Student: What surface does this three-helix minibinder cover on its target, a glucosyl-3-phosphoglycerate synthase from Clostridia?

The target sequence is MSVAAIIPAYNEGKTIGNVLKVLMAMKDLDEVIVVNDGSGDNTATVARNYNARVVDLPKNSGKSIAVLTGVKNTQAEIILMLDADLVGLKELHVRELLQPVYSGEAAMTIGIFKNGRGATDLAQRIAPFLSGQRALKRDVFDKLEKYSVKDYGLEIALTLMAERENIRVREVELRNLTHVMKEEKRGLLAGFLSRIKMYWDIIYCVIKFRLEVF

The binder starts as MSALEKMRKRLAELFEEVEKTFKKASDDDKSFDDQLDLLILILEIMLEIADVTKDFMKGSRYFHRLVRRIKKDLRELRRRKRRRRRRRRRR

Here is the predicted structure of the unmutated complex.
Amino acid sequence: MSVAAIIPAYNEGKTIGNVLKVLMAMKDLDEVIVVNDGSGDNTATVARNYNARVVDLPKNSGKSIAVLTGVKNTQAEIILMLDADLVGLKELHVRELLQPVYSGEAAMTIGIFKNGRGATDLAQRIAPFLSGQRALKRDVFDKLEKYSVKDYGLEIALTLMAERENIRVREVELRNLTHVMKEEKRGLLAGFLSRIKMYWDIIYCVIKFRLEVF
Amino acid sequence: MSALEKMRKRLAELFEEVEKTFKKASDDDKSFDDQLDLLILILEIMLEIADVTKDFMKGSRYFHRLVRRIKKDLRELRRRKRRRRRRRRRR
């Protein structure tokens, strides 16, 4: 089965090379597609220097549109979604995401960051809704036609749709992998506010999604 | 009014209250204690929303995971509020 990696990127010129360095060296991937979401920095240039295929959007359209555009630009049977700002990505992480989908054990995997001791009881409980690290069969995207992705965000919509459609999903622990830390996330209450905003985004989308079926 | 209509009316009220409280919590002029109180209130309203919708959310393991995480953060913020009250007292 063919595999395409889809990397949505907006102003990630400083970080995307670290991701592409790993992906472009892997024979497990048939395509690596960077979707440049209207970056104002050198993101596209860096991606091209690594010989990744670059699809340029004319302006910032959001991560969901960028990913969907990348999927439309490939015929691969398996889609690997990865963020452009990962720290610590290794070939093992990619293989762990792909293996359950490639074997047919699952239709989608969701990567859960596991950093430090005990993974704080393993999973941030919300990670399945927000994770941008996934592998999935292409035909899972066919089922999204029933849903308005732009109203929910792609990652949330994929997770909710998988629950509703009883799609086999496997959570995959990704050890020593994380995002680049933003400098604005300082202070105790700022950290809680950010996390609580993420909870609200999920609750809002979940409630809207469920009420449409009544 | 049907049970569904009552639920929708209550949800509209709770959604409005959460969004209003978020706006206040994002205001840079709030003291630490005021912001702490606003964050606690937001979590409490989210749990009320979860309770109001519980029958419609049966079987959603991801939603239940989220609710457990919200409860954990609420306990942590309430614990910090109690600690701050004790430090401000003279006894």

Tutor: Mostly a hydrophobic helical face near the target's C-terminus, including Ile196, Tyr199, Trp200 and Ile207, bordered by charged residues such as Arg125, Glu163 and Arg195. All structures and outcomes here are computed, not measured.

Student: What happens with p.Val18Trp and p.Tyr62Trp in the binder?

Tutor: The predicted effect is strongly negative. Val18 in helix 1 rests on target Trp200, and Tyr62 in helix 3 on target Pro128, Phe129, Thr159 and Glu163. Tryptophan may crowd either site, but no reliable binding arrangement emerges to inspect.

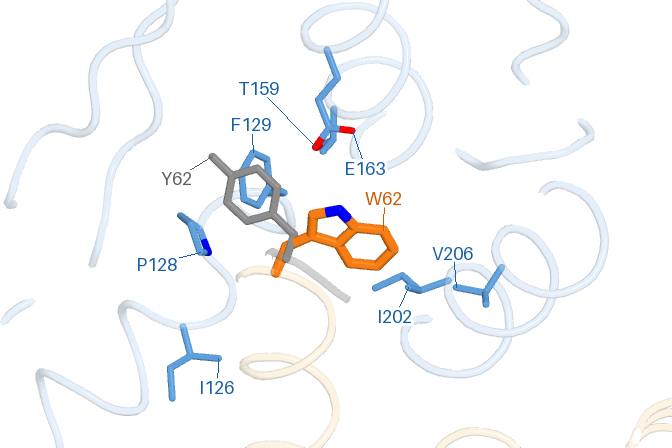
Binder p.Tyr62Trp near Pro128, Phe129 and Glu163, with the old side chain gray, the new orange and target residues blue. Only one of the repeated predictions is pictured each time, with dashes for its possible hydrogen bonds; the text counts only contacts that most of the models share.

Student: And p.Leu39Ile with p.Asp73Arg?

Tutor: They are predicted to impair binding severely, leaving the binder's placement uncertain. Leu39 in helix 2 originally touches target Leu189, Leu193 and Ile196. Asp73 in helix 3 forms a salt bridge with target Arg195 and a hydrogen bond with Tyr199; arginine there could turn attraction into repulsion.

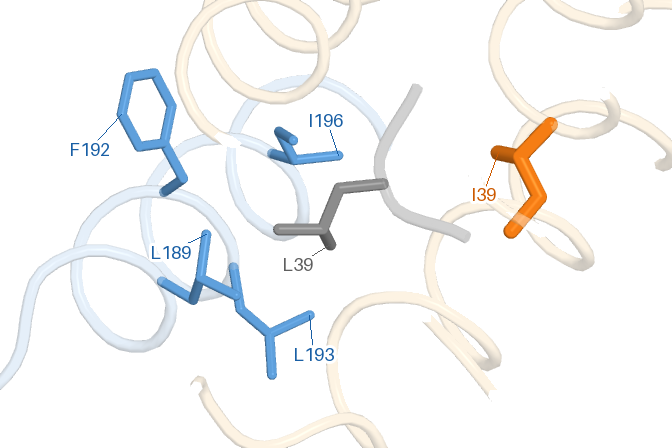
Binder p.Leu39Ile, overlaid on the earlier pose, near target Leu189, Leu193 and Ile196.

Student: What about p.Leu11Val, p.Tyr62Phe and p.Asp73Asn?

Tutor: The predicted effect is strongly negative. Position 11 only grazes the target either way. Phe62, lacking the hydroxyl, trades target Pro128, Thr159 and Glu163 for Ile202 and Val206. Asn73 hydrogen-bonds to target Arg195 but loses the salt bridge. Either polar loss could matter.

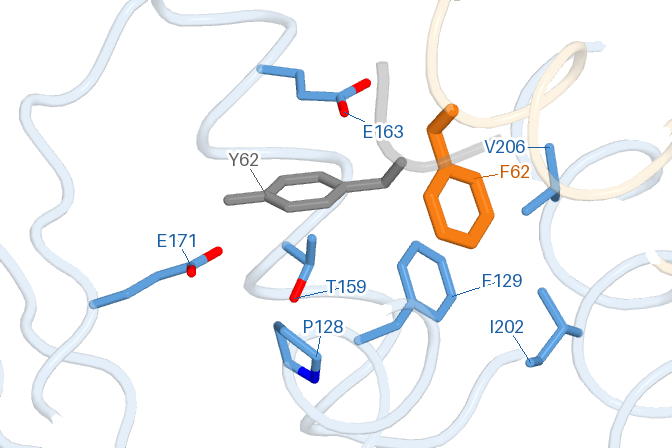
Binder p.Tyr62Phe among target Phe129, Glu163, Ile202 and Val206.

Student: How do p.Phe15Leu and p.Val18Phe fare in helix 1?

Tutor: They are predicted to impair binding greatly. Leu15 keeps target Trp200 but loses Tyr204 and Ile207. Phe18 adds target Ile196, yet binder Phe22 and Ile49 leave Trp200, suggesting that the redistributed bulk disrupts neighboring packing.

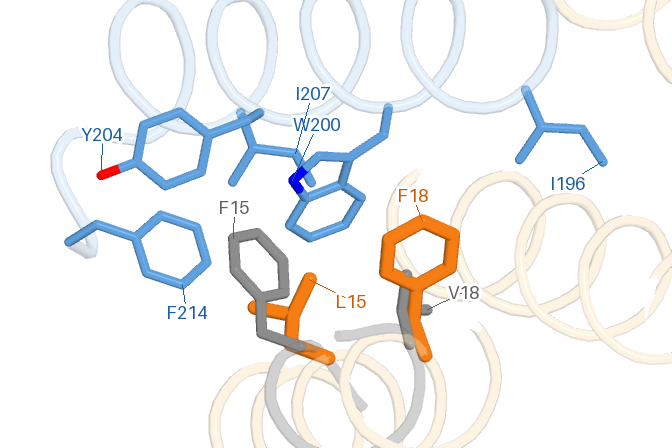
Binder p.Phe15Leu and p.Val18Phe near target Ile196, Trp200, Tyr204 and Ile207.

Student: And p.Phe15Trp with p.Arg80Val?

Tutor: The predicted effect is neutral, so the baseline stays. Trp15 covers target Trp200, Tyr204 and Ile207 as phenylalanine does, so either ring seems to serve. Val80, late in helix 3, nearly loses target Leu188.

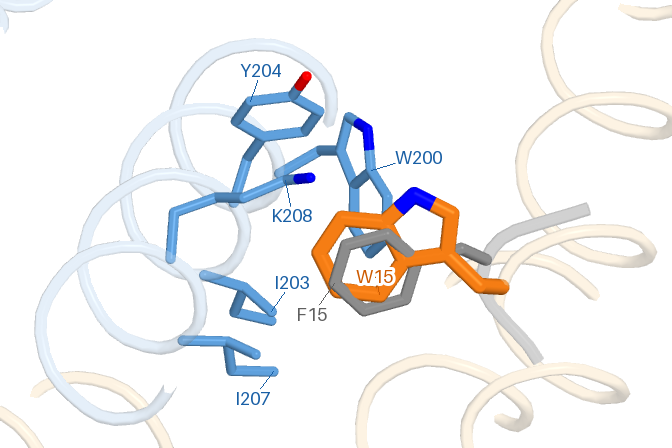
Binder p.Phe15Trp beside target Trp200, Tyr204 and Ile207.

Student: What follows from p.Phe22Val, p.Met46Leu and p.Met57Phe?

Tutor: This design is predicted to impair binding. In helix 1, Val22 keeps target Lys197 but gives up Leu193, Ile196 and Trp200. In helix 2, Leu46 also loses Ile196, while Phe57 keeps methionine's partners. Thinner hydrophobic coverage is a possible cause.

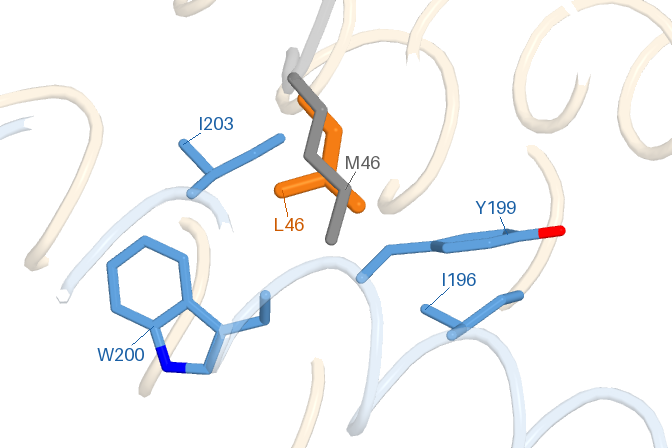
Binder p.Met46Leu near target Ile196, Tyr199, Trp200 and Ile203.

Student: Suppose p.Phe22Val accompanies p.Asp73Arg?

Tutor: The predicted effect is strongly negative, with no dependable docked structure. Valine shrinks a hydrophobic contact, and arginine removes target Arg195's acidic partner. Both designs with Arg73 lose their placement, which casts suspicion on it without isolating it.

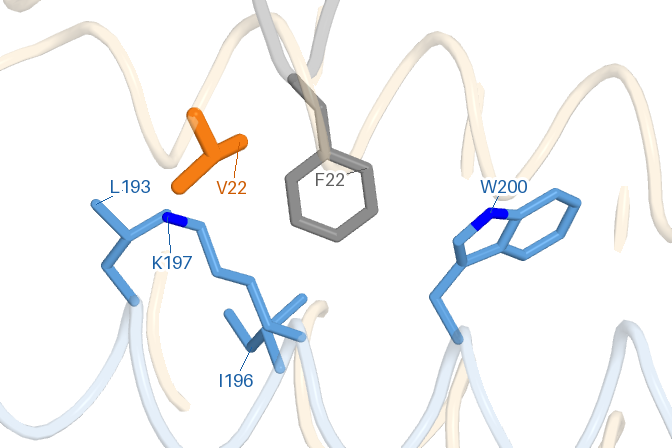
Binder p.Phe22Val, overlaid on the earlier pose, near target Leu193, Ile196, Lys197 and Trp200.

Student: What about p.Phe22Leu and p.Phe56Ile?

Tutor: Predicted binding is essentially unchanged. Leu22 retains only target Trp200. Ile56, late in helix 2, keeps target Phe214 and adds Leu211 and Arg210, including a backbone hydrogen bond to the latter. Gains and losses may cancel.

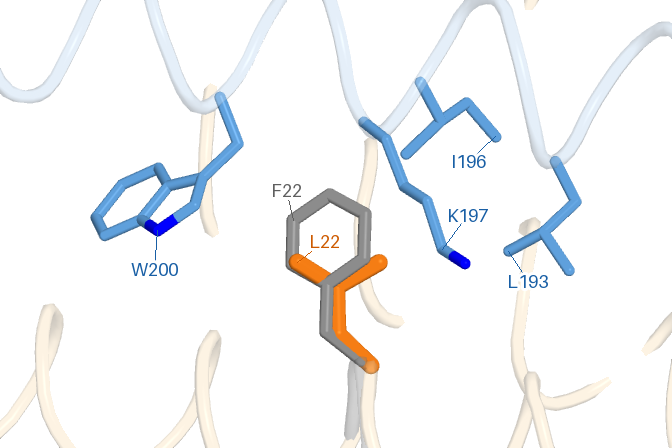
Binder p.Phe22Leu near target Leu193, Ile196, Lys197 and Trp200.

Student: And p.Arg61Lys with p.Arg69Gln, in helix 3?

Tutor: They are predicted to improve binding, and both enter the baseline. Arg61 has no stable contact, whereas Lys61 makes a backbone hydrogen bond with target Glu163. Arg69 sits near target Arg195, another positive charge. Neutral Gln69 plausibly relieves that repulsion, keeping the hydrogen bond to target Tyr199, adding one to Arg125 and touching Leu122.

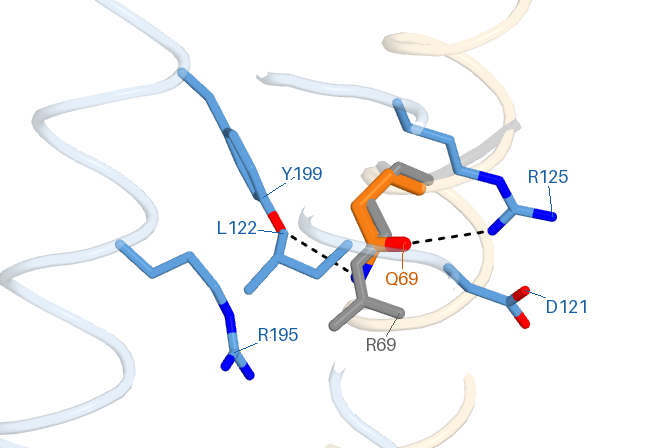
Binder p.Arg69Gln among target Leu122, Arg125, Arg195 and Tyr199.

Student: What do p.Phe63Arg and p.Arg80Tyr do?

Tutor: Their predicted effect is negative. Phe63 in helix 3 lies against target Val206, but Arg63 finds no lasting partner, perhaps because charge suits that nonpolar patch poorly. Tyr80 simply preserves the contact with target Leu188.

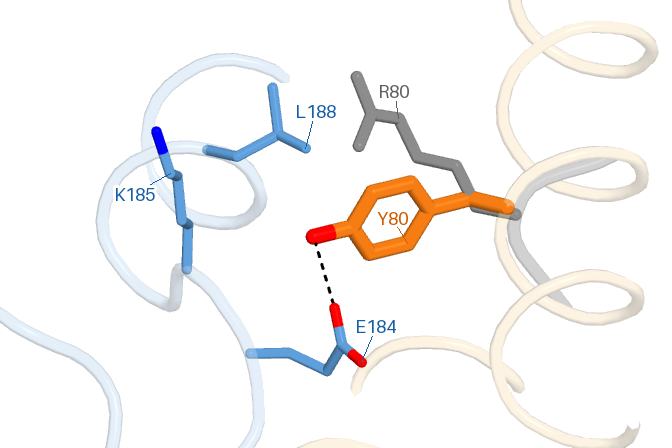
Binder p.Arg80Tyr near target Lys185 and Leu188, with the old binder overlaid on the new pose.

Student: And p.Phe22Asn with p.Met57Ser?

Tutor: The predicted effect is neutral. Asn22 loses phenylalanine's contacts, and Ser57 merely brushes target Arg210. Binder Arg8 and Leu11 now reach target Trp200, possibly compensating. Neither original side chain appears indispensable.

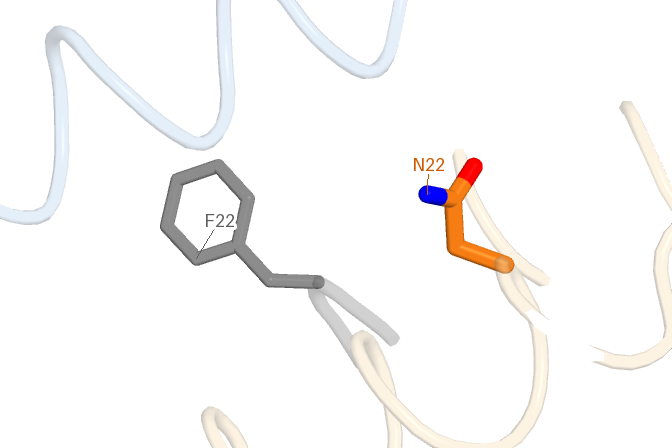
Binder p.Phe22Asn, with the old binder overlaid on the new pose and no target residue close enough to draw.

Student: How about p.Arg8Lys, p.Phe22Leu and p.Ser60Tyr?

Tutor: They leave predicted binding about level. Lys8 still touches target Leu211, while Leu22 again keeps only Trp200. In the loop before helix 3, Tyr60 replaces serine's hydrogen bond to target Glu163 with packing against Leu160, Glu163 and Arg210.

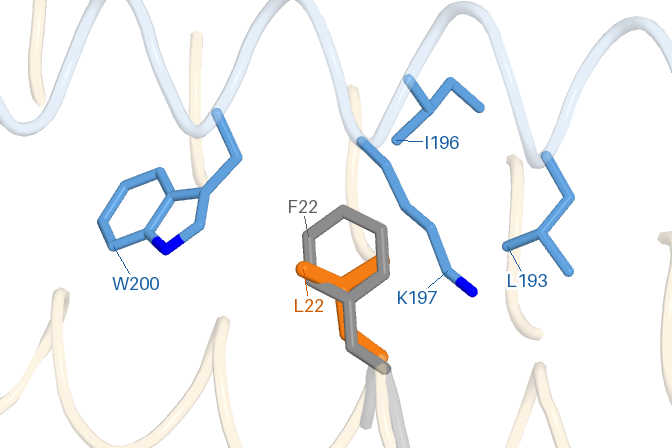
Binder p.Phe22Leu beside target Leu193, Ile196, Lys197 and Trp200.

Student: What happens with p.Leu43Arg and p.Phe63Leu?

Tutor: The pair is predicted to impair binding sharply. Arg43 in helix 2 abandons leucine's partners, target Ile196 and Tyr199. The binder shifts, and Leu63 meets target Trp200 and Ile203 instead of Val206. A charge on this hydrophobic face may drive the rearrangement.

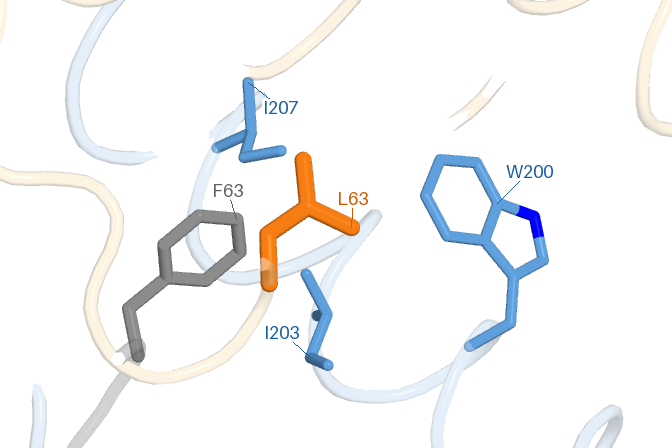
Binder p.Phe63Leu near target Trp200, Ile203 and Ile207, with the old binder overlaid on the new pose.

Student: And p.Ser60Tyr with p.Lys71Arg?

Tutor: The predicted effect is positive, and the baseline takes both. Tyr60 again spreads over target Leu160, Glu163 and Arg210, and binder Tyr62 gains a hydrogen bond to target Glu171. Position 71 makes no consistent contact either way. The added packing is the likelier explanation, though Tyr60 brings no net gain alongside Lys8 and Leu22.

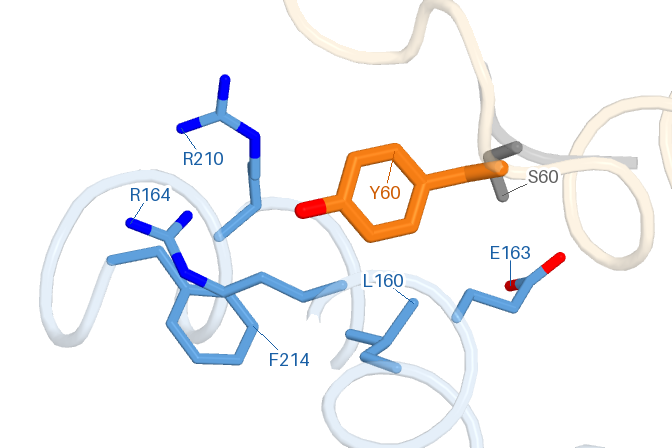
Binder p.Ser60Tyr near target Leu160, Glu163 and Arg210.

Student: What about p.Phe32Asp, p.Met46Phe and p.Phe63Trp?

Tutor: Together they are predicted to improve binding, and all join the baseline. Asp32 in helix 2 largely releases target Leu189. Phe46 keeps methionine's partners, target Ile196, Tyr199, Trp200 and Ile203, while Trp63 adds Ile203 to Val206 and Ile207. The larger rings may fill this hydrophobic face better, though no single mutation can take the credit.

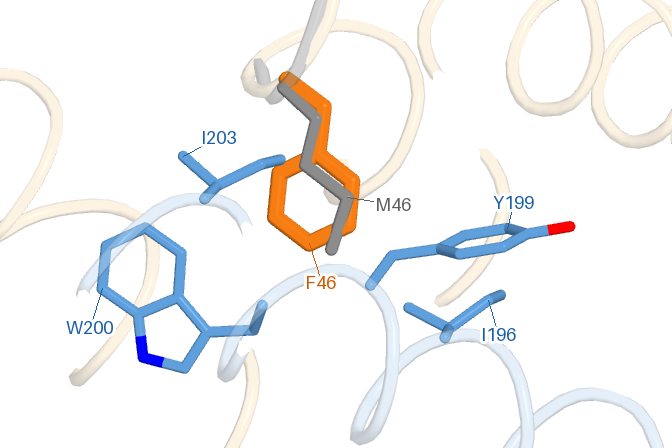
Binder p.Met46Phe against target Ile196, Tyr199, Trp200 and Ile203.

Student: And p.Leu43His with p.Tyr60Phe?

Tutor: The predicted effect is negligible, so neither is kept. His43 only skims target Ile196 and Tyr199. Phe60 loses the hydrogen bond tyrosine now makes to target Arg210, but packs against Phe129, Leu160 and Glu163. That hydroxyl seems dispensable.

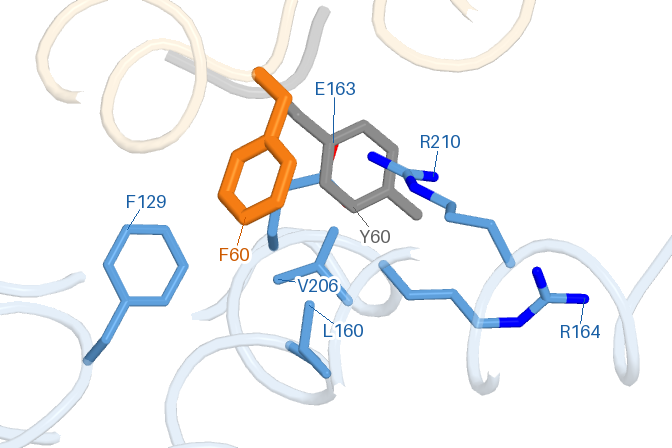
Binder p.Tyr60Phe near target Phe129, Leu160, Glu163 and Arg210.

Student: What comes of p.Val18Ala, p.Tyr62Gly and p.Arg65Phe?

Tutor: They are predicted to impair binding heavily. Ala18 still touches target Trp200, but Gly62 loses tyrosine's packing and its hydrogen bonds with target Glu163 and Glu171. Phe65 rests on target Arg125 and Ile126, forfeiting arginine's salt bridge to Glu171 and hydrogen bond to Gln124's backbone. Dismantling this network probably contributes.

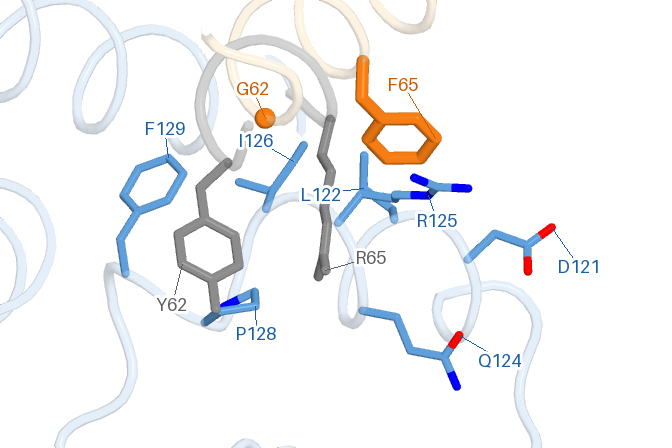
Binder p.Tyr62Gly and p.Arg65Phe near target Gln124, Arg125, Ile126 and Phe129.

Student: Which design is best overall?

Tutor: The one combining p.Phe32Asp, p.Met46Phe, p.Ser60Tyr, p.Arg61Lys, p.Phe63Trp, p.Arg69Gln and p.Lys71Arg. It is predicted to bind far better than the start, with a confidently modelled interface.

Its sequence is MSALEKMRKRLAELFEEVEKTFKKASDDDKSDDDQLDLLILILEIFLEIADVTKDFMKGYKYWHRLVRQIRKDLRELRRRKRRRRRRRRRR

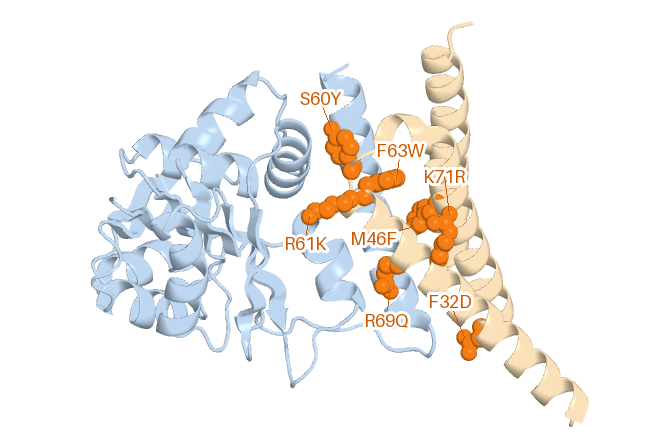
The final complex, with the target pale blue, the binder pale orange and side chains differing from the start as orange spheres.

Student: So what does this target want from a binder?

Tutor: The predictions favor hydrophobic coverage of the target helix from Ile196 to Ile207, with aromatic rings at binder positions 15, 46 and 63, and another at 60 against target Leu160. Around that core they favor matched polar partners: binder Asp73 for target Arg195 and Tyr199, neutral Gln69 beside target Arg125, and binder Tyr62 and Arg65 for target Glu171. Binder positions 22 and 57 can tolerate smaller residues.

They disfavor arginine at binder positions 43 and 63, which face nonpolar surface, and positive charge near target Arg195. Every design replacing binder Val18, Tyr62 or Asp73 is predicted to bind far worse, so these are best kept, although mutations always come in combinations and their individual roles remain inferences.